# Designing a minibinder for a Serratia N-acetyltransferase

The target is an N-acetyltransferase family protein from Serratia.

Target sequence: MSGSNALSCQVAEVDGLLVGFQALSADDALPPDTADIATFSRLSPKVRGVGSALFPATLAAAKSHGFKHINATIRADNVGGLAYYHKMGFRDYDRLPQVPLSDGTPVDRIKKRFSV

Starting binder sequence: MTLKEKVAKLKREFEPLNAPSEFMIKAAARLAEHLEKELAENKRKPGKYVVSPFDDFEELAKLD

A model of the two together, with the target as the first chain:
Amino acid sequence: MSGSNALSCQVAEVDGLLVGFQALSADDALPPDTADIATFSRLSPKVRGVGSALFPATLAAAKSHGFKHINATIRADNVGGLAYYHKMGFRDYDRLPQVPLSDGTPVDRIKKRFSV
Amino acid sequence: MTLKEKVAKLKREFEPLNAPSEFMIKAAARLAEHLEKELAENKRKPGKYVVSPFDDFEELAKLD
């Protein structure tokens, strides 16, 4: 029985409009010193740099919770997401082969890790 | 809205930059709806570009 719990979320707004958010969670499937990250960016209007604006505060939250690492799991076909996490300082440490999408299509997942 | 409808709305309006877990997708969907309601009710305007913590995220993520 796996457990997950939400730890923090940073929210980006422009003139009151939610343009993105970045959350940390803990998950029993990850090492206890590793948080999991999820980043969401509004499609329309598109605001550039939302993830980069969010990450310093998310990193501070990870530090305050005592995590040593932050895990990001990204689809191998998500070129933008792969580039974003690399730019922030995440580096590849694992690859999950042929993980099915909701329609059954197998796509590899890349696991990247940031050292807090 | 039902949780399924909240998730569908999240996916229409936001692009994930990674492959979040099912737990995180659901939590994000609840958060996005919650923030839209707060925006509609908020009499105070945030600044032009604001990054802020959402204090109740742990509790919000536990909702059924």
């Amino acid at each position: 029985m796996s457990g997950s719990n939400a730890l923090s979320c940073q929210v980006a707004e422009v003139d009151g409009l939610l343009v993105g958010f970045q959350a940390l969670s803990a998950d029993d499937a990850l090492p206890p010193d590793t948080a999991d990250i999820a980043t969401f960016s509004r499609l329309s209007p598109k605001v550039r740099g939302v993830g980069s604006a969010l990450f310093p505060a998310t990193l501070a939250a990870a530090k305050s919770h005592g995590f040593k690492h932050i895990n990001a799991t990204i689809r191998a076909d998500n070129v933008g997401g792969l580039a974003y996490y690399h730019k922030m300082g995440f580096r590849d440490y694992d690859r999950l082969p042929q993980v099915p999408l909701s329609d059954g299509t197998p796509v590899d997942r890349i696991k990247k890790r940031f050292s807090v | 809205m039902t949780l399924k409808e909240k998730v569908a709305k999240l996916k229409r309006e936001f692009e994930p930059l990674n492959a979040p877990s099912e737990f995180m997708i659901k939590a994000a969907a609840r958060l996005a709806e919650h923030l839209e309601k707060e925006l509609a009710e908020n009499k105070r305007k945030p600044g032009k570009y604001v990054v802020s913590p959402f204090d109740d995220f742990e509790e919000l993520a536990k909702l059924d």

All structures and binding effects here come from computation, not measurement.

## 1. Binder positions 14, 15 and 49

Is predicted binding increased, decreased or unchanged when p.Phe14Gln, p.Glu15Leu and p.Tyr49Met are made together?

Greatly decreased, so the starting binder remains the parent sequence, the best design so far, on which each change is made. In the parent, Phe14 nestles among target Leu18, Phe21, Phe40, Ser41 and Arg42, Glu15 forms a salt bridge with target Lys46, and Tyr49 rests on target Val14 and Ala53. The variant cannot be placed reliably on the target. Losing the well-surrounded Phe14 ring is a plausible cause, but the three effects cannot be separated.

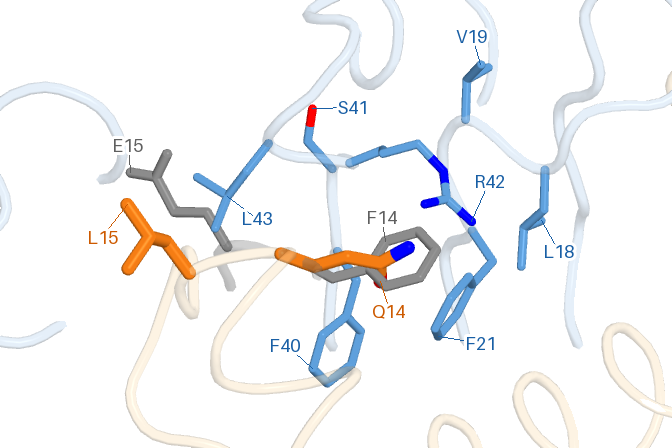
Changes p.Phe14Gln and p.Glu15Leu are overlaid on the earlier pose near target Phe21, Phe40 and Arg42, with old side chains gray, new ones orange and target residues blue. Here and below, any dashes link polar atoms that lie close in one sampled model; the text follows the consensus of the predictions, so the two can differ.

## 2. Binder position 46

Would p.Pro46Lys make the modelled binder worse at binding or better?

Neither, and the parent sequence stays. Neither proline nor lysine keeps a lasting contact with the target from this loop, which probably explains the tolerance.

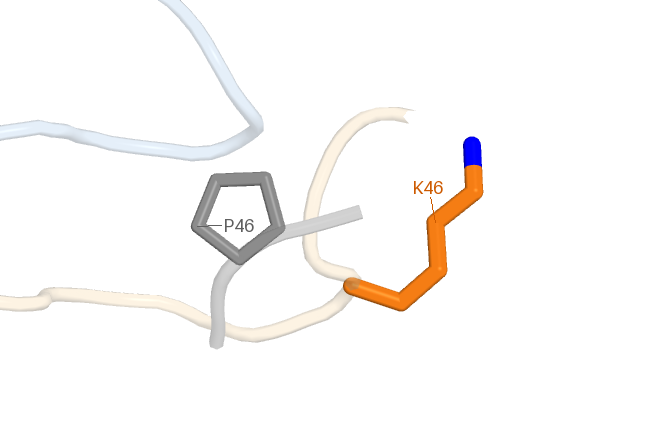
Change p.Pro46Lys is shown with no target residue close enough to draw.

## 3. Binder position 14

Were the binder to carry p.Phe14Tyr, how would its predicted binding compare with the parent's?

Likely on par, so Phe14 stays. Tyrosine keeps the same target neighbors and adds a hydrogen bond to Arg42. The shared aromatic ring seems to matter more than the extra hydroxyl.

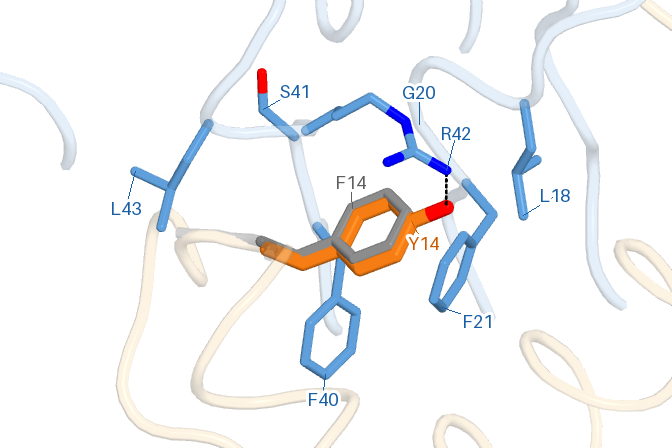
Change p.Phe14Tyr is shown among target Leu18, Phe21, Phe40 and Arg42.

## 4. Binder position 15

Is it true that p.Glu15Ala would leave predicted binding unaffected?

Yes, essentially, and the parent is kept. Alanine gives up the salt bridge to target Lys46 but retains the backbone hydrogen bond with Ser41 and the contact with Leu43. This strand position apparently depends little on its charge.

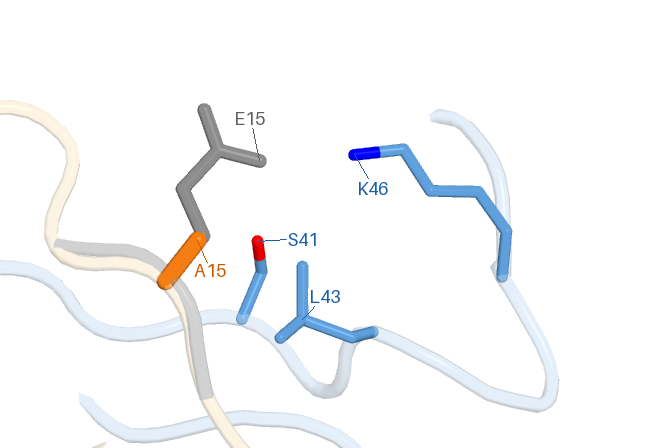
Change p.Glu15Ala is shown beside target Ser41, Leu43 and Lys46.

## 5. Binder position 51

In what direction, if any, would p.Val51Gly move computed binding?

It stays put, as does the parent sequence. Valine lies against target Ala12, Ala53 and Leu54. Glycine loses that packing but forms a backbone hydrogen bond with target Val11, and binder Gly47 gains one with target Asp15. These may offset the loss.

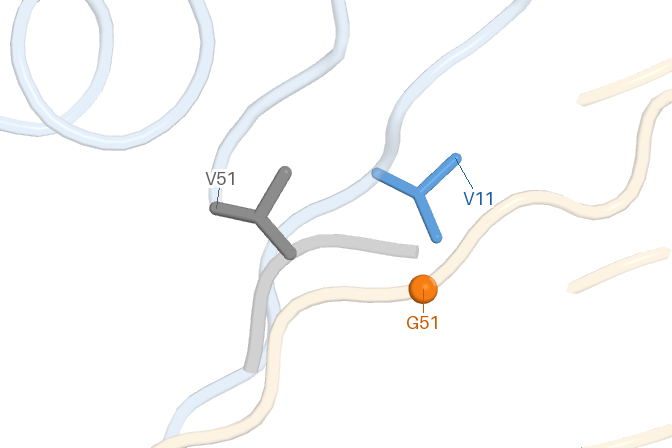
Change p.Val51Gly is shown next to target Val11.

## 6. Binder position 17

Does p.Leu17Lys help or hurt predicted binding, or is it neutral?

It is neutral and is not adopted. Like leucine, lysine leans on target Thr39 and Tyr84, and its backbone bonds to Thr39 and Asn78. Its long hydrocarbon stem can probably stand in for leucine.

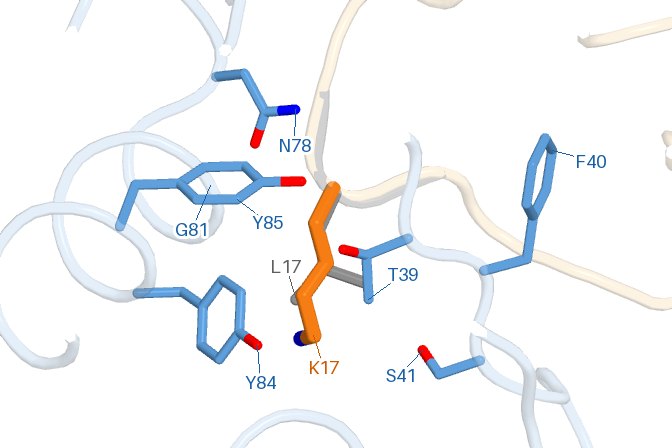
Change p.Leu17Lys is shown near target Thr39, Asn78 and Tyr84.

## 7. Binder position 10

Classify the predicted effect of p.Leu10Tyr on binding as increased, decreased or unchanged.

Decreased, so Leu10 stays. Both side chains reach from the first helix to target Phe21 and Phe40, so the local contacts do not explain the drop. A larger, more polar ring may fit this hydrophobic patch less well.

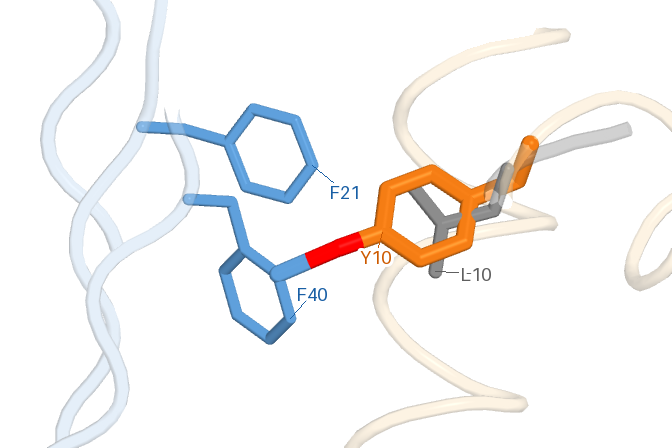
Change p.Leu10Tyr is shown against target Phe21 and Phe40.

## 8. Binder position 46

Hypothetically, would p.Pro46Arg make predicted binding worse or better?

Neither better nor worse, leaving the parent in place. Arginine only grazes target Asp15, without forming a salt bridge. As with lysine, a positive charge here appears to find no useful partner.

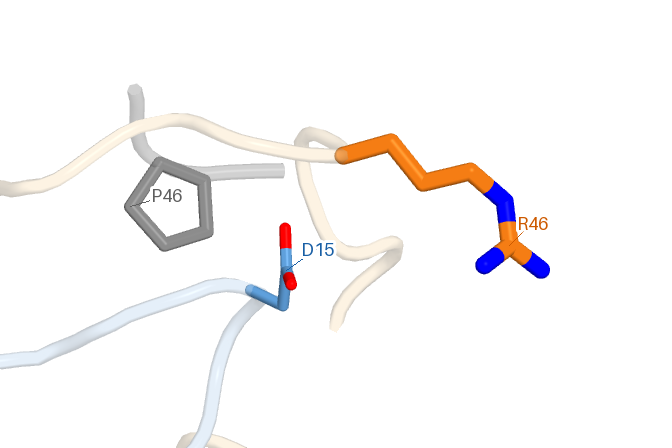
Change p.Pro46Arg is shown near target Asp15.

## 9. Binder position 31

With p.Leu31Arg, how is the binder expected to fare relative to the parent sequence?

Likely worse, and the change is dropped. Leucine on the second helix touches target Cys9 and Phe21, while arginine keeps only Cys9. Binder Phe23 and Phe57 also lose some target contacts. A long, charged side chain probably suits this nonpolar surface poorly.

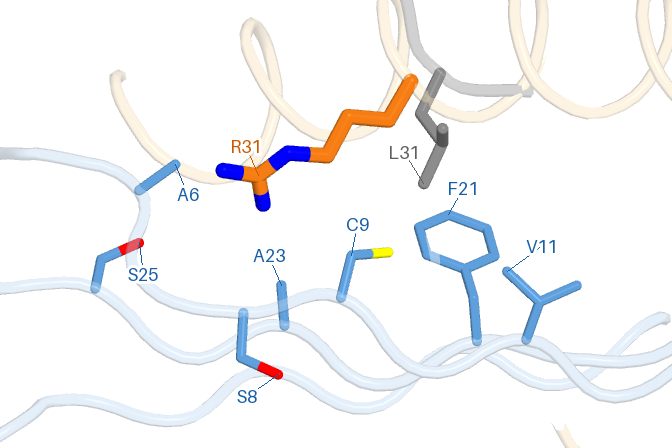
Change p.Leu31Arg is shown near target Cys9, Val11 and Phe21.

## 10. Binder position 49

Is it true that modelled binding is indifferent to p.Tyr49Leu?

No, it rises, and this design becomes the parent sequence. Tyrosine sits on target Val14 and Ala53, whereas leucine sits on target Val14 and Val50. Binder Ala40 also gains a backbone hydrogen bond with target Gly16, although binder Glu36 loses its salt bridge to target Arg42. A compact aliphatic side chain may settle better between the valines.

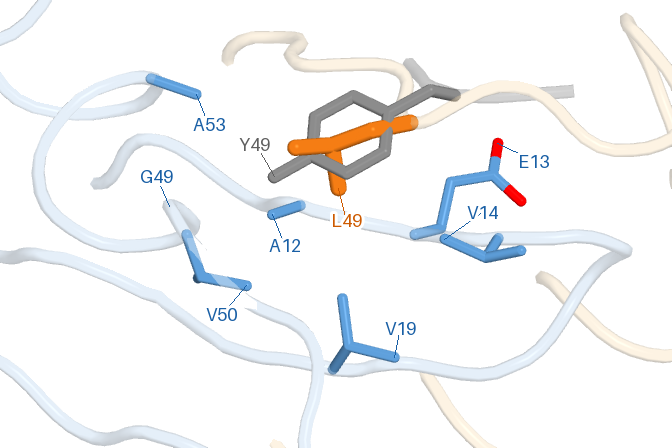
Change p.Tyr49Leu is shown among target Val14, Val50 and Ala53.

## 11. Binder position 18

Which way, if at all, would p.Asn18Asp shift predicted binding?

Upward, so Asp18 joins Leu49 in the parent sequence. Aspartate keeps asparagine's hydrogen bonds to target Tyr85 and the Thr39 backbone, loses the one to the Ile37 backbone, and packs against Ala38 instead of Ile74. A carboxylate may accept the remaining bonds more strongly, though the contacts alone do not settle why it is favored.

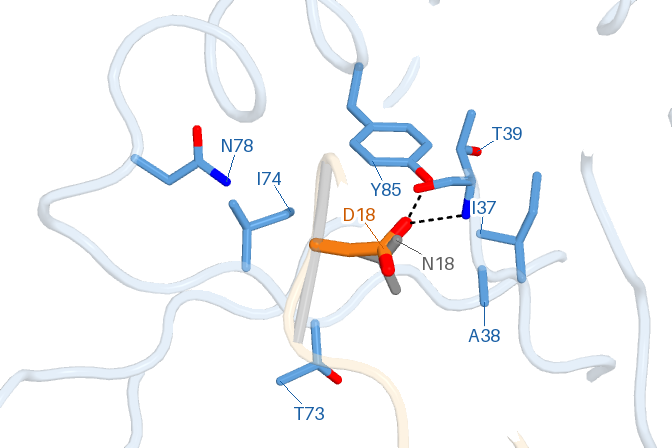
Change p.Asn18Asp is shown near target Ala38, Thr39 and Tyr85.

## 12. Binder position 52

Rate p.Ser52Arg for predicted binding: helps, hurts or neutral?

It hurts, so Ser52 stays. Arginine keeps the backbone hydrogen bond with target Val11 and adds a salt bridge to target Glu13, but binder Leu49 comes away from target Val50. Accommodating the bulky side chain may cost more than the charge pair returns.

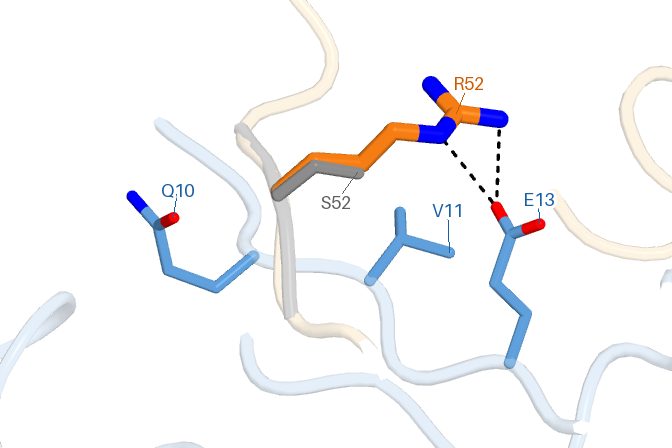
Change p.Ser52Arg is shown beside target Gln10, Val11 and Glu13.

## 13. Binder position 20

Is computed binding increased, decreased or unchanged by p.Pro20Ala?

Decreased, and the parent is retained. Proline presses against target Phe40, while alanine merely brushes Phe40 and Ala38. The ring probably supplies both hydrophobic surface and stiffness to this loop.

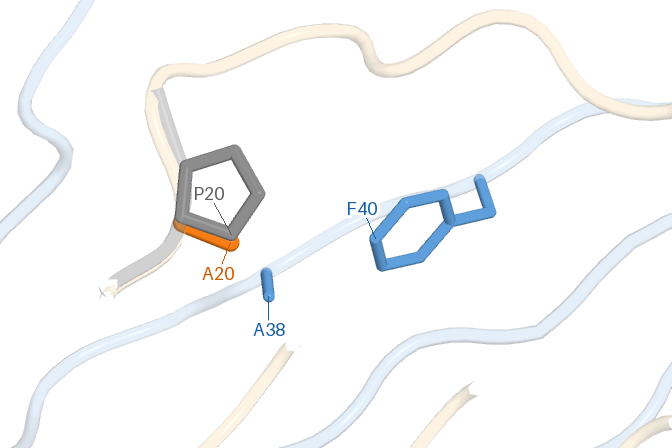
Change p.Pro20Ala is shown near target Ala38 and Phe40.

## 14. Binder positions 31, 39 and 50

Would combining p.Leu31Phe, p.Leu39Gly and p.Val50Ile make the modelled binder worse or better?

Much worse, so none is carried forward. Phe31 holds no consistent contact where leucine met target Cys9 and Phe21. Gly39 gives up leucine's packing on target Glu13, Gly16 and Leu18, only skimming the first two. Ile50 preserves the backbone hydrogen bond with target Glu13. The losses along the second helix are the likelier cause, but no change is tested alone.

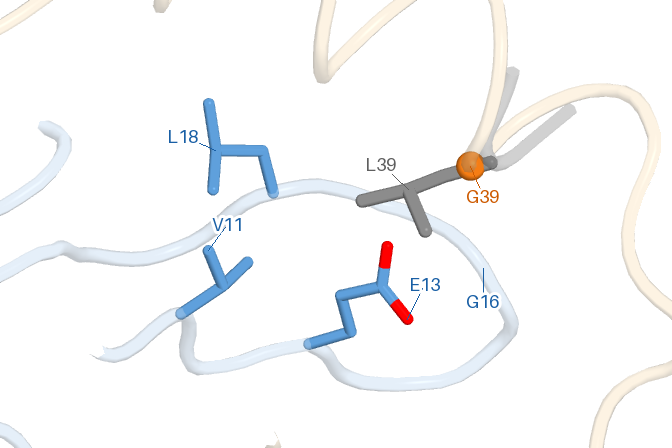
Change p.Leu39Gly is shown near target Glu13, Gly16 and Leu18.

## 15. Binder position 47

Were the binder to carry p.Gly47Val, how would it fare in the predictions against its parent?

Likely far worse, so Gly47 stays. The glycine backbone hydrogen-bonds to target Asp15, whereas valine loses that bond and makes only glancing contact with Val14 and Asp15. Binder Leu10 also slips off target Phe21. The loop may need a backbone shape that is easy for glycine and strained for branched valine.

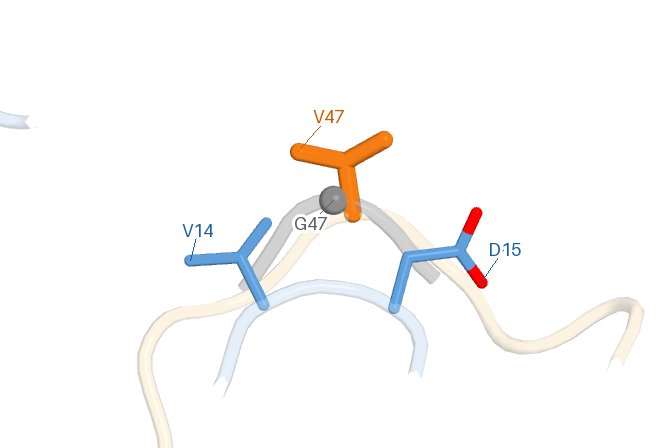
Change p.Gly47Val is shown beside target Val14 and Asp15.

## 16. Binder positions 45, 51 and 58

Is it true that p.Lys45Arg, p.Val51Tyr and p.Glu58Asn together would leave predicted binding unaffected?

No, it rises, and all three enter the parent sequence. Lys45 scarcely reaches target Asp15, but Arg45 forms a salt bridge with target Glu13 and a backbone hydrogen bond with Gly16. Tyr51 trades valine's contacts with target Ala53 and Leu54 for packing and hydrogen bonds with Val11 and Glu13. Asn58 sits more loosely on target Ala6 than glutamate does. Closer engagement of the target strand around Glu13 may explain the gain, which belongs to the set as a whole.

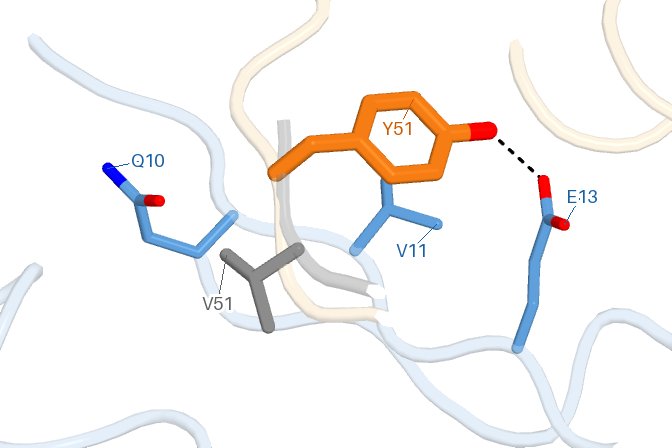
Change p.Val51Tyr is shown against target Gln10, Val11 and Glu13.

## 17. Binder position 17

In what direction, if any, is p.Leu17Gly expected to move binding?

Sharply downward, so the parent stands. Glycine keeps the backbone hydrogen bond with target Thr39 but loses leucine's packing against Thr39 and Tyr84. Since lysine is tolerated in an earlier parent, the position seems to need a side chain long enough to cover that surface. Glycine may also loosen the loop.

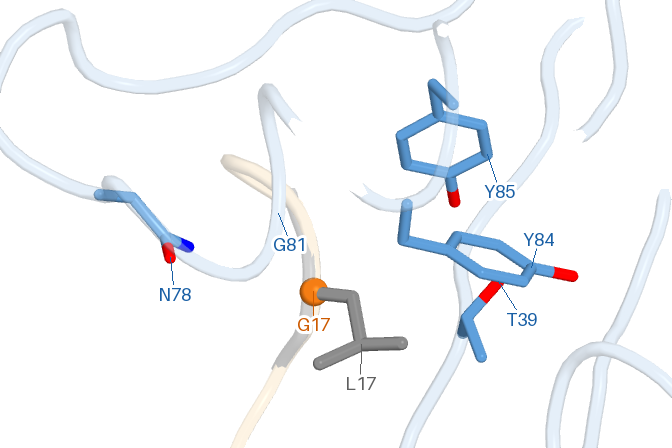
Change p.Leu17Gly is shown near target Thr39 and Tyr84.

## 18. Binder position 52

Rate the modelled effect of p.Ser52His on binding: helps, hurts or neutral?

It hurts, and serine is again kept. In the current parent, serine hydrogen-bonds to the backbone of target Cys9. Histidine instead packs and bonds with target Val11 and Glu13, while binder Phe14 and Ala32 lose contact with target Val19 and Phe21, respectively. Like arginine, it suggests that a large residue here unsettles packing elsewhere.

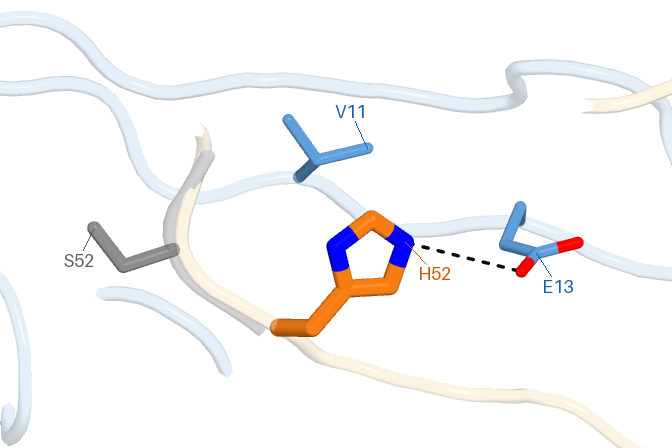
Change p.Ser52His is shown beside target Val11 and Glu13.

## 19. Binder position 23

Classify predicted binding after p.Phe23Val as increased, decreased or unchanged.

Greatly decreased, so Phe23 stays. Its ring spans target Ser4, Asn5, Ala6 and Ser25, none of which valine holds. Binder Phe54 also loses target Ala6 and Leu7. Valine is probably too short to secure the target's N-terminal strand.

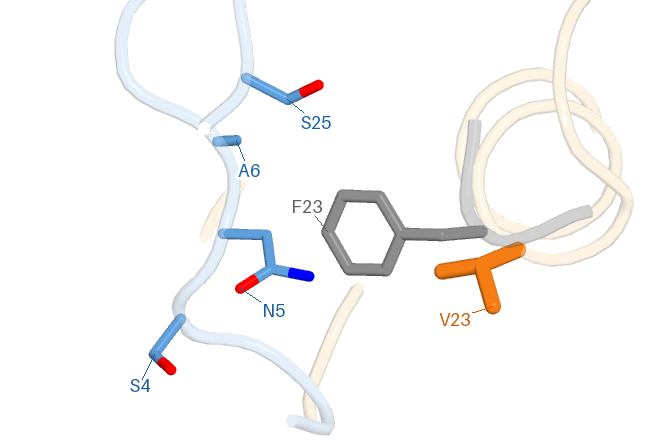
Change p.Phe23Val is shown near target Ser4, Asn5, Ala6 and Ser25.

## What the predictions favor

The best design is design 16, carrying p.Asn18Asp, p.Lys45Arg, p.Tyr49Leu, p.Val51Tyr and p.Glu58Asn. It has a confidently modelled interface and is predicted to bind far better than the starting binder.

Final binder sequence: MTLKEKVAKLKREFEPLDAPSEFMIKAAARLAEHLEKELAENKRRPGKLVYSPFDDFNELAKLD

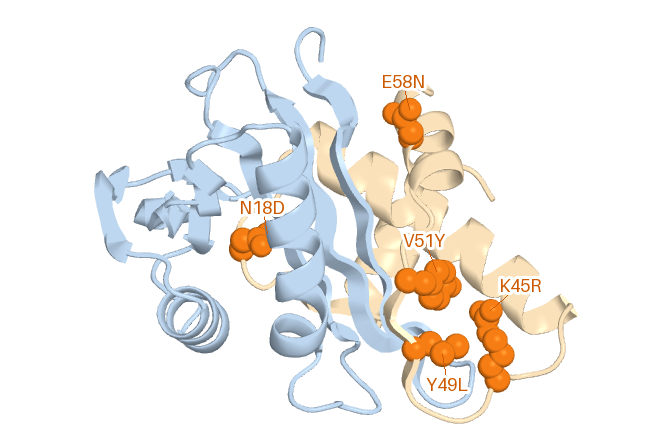
The final complex shows the target in pale blue and the binder in pale orange, with side chains that differ from the start as orange spheres.

The predictions favor hydrophobic cover over target Phe21 and Phe40, supplied by binder Leu10, an aromatic ring at 14 and Pro20. They also favor a long side chain at binder position 17 against target Tyr84, aspartate at 18 bonding to target Thr39 and Tyr85, and the large Phe23 ring on the target's N-terminal strand.

Along the target stretch from Val11 to Gly16, the preferred binder has Gly47, Leu49 and a small Ser52. Its Arg45 and Tyr51 both engage target Glu13, though they are supported only as a set with Asn58. Binder positions 15 and 46 appear permissive.

The predictions argue against shrinking binder positions 17, 20 or 23, and against tyrosine at 10, arginine at 31, valine at 47 or bulk at 52. An added hydrogen bond or salt bridge does not by itself improve modelled binding, especially when packing elsewhere is lost.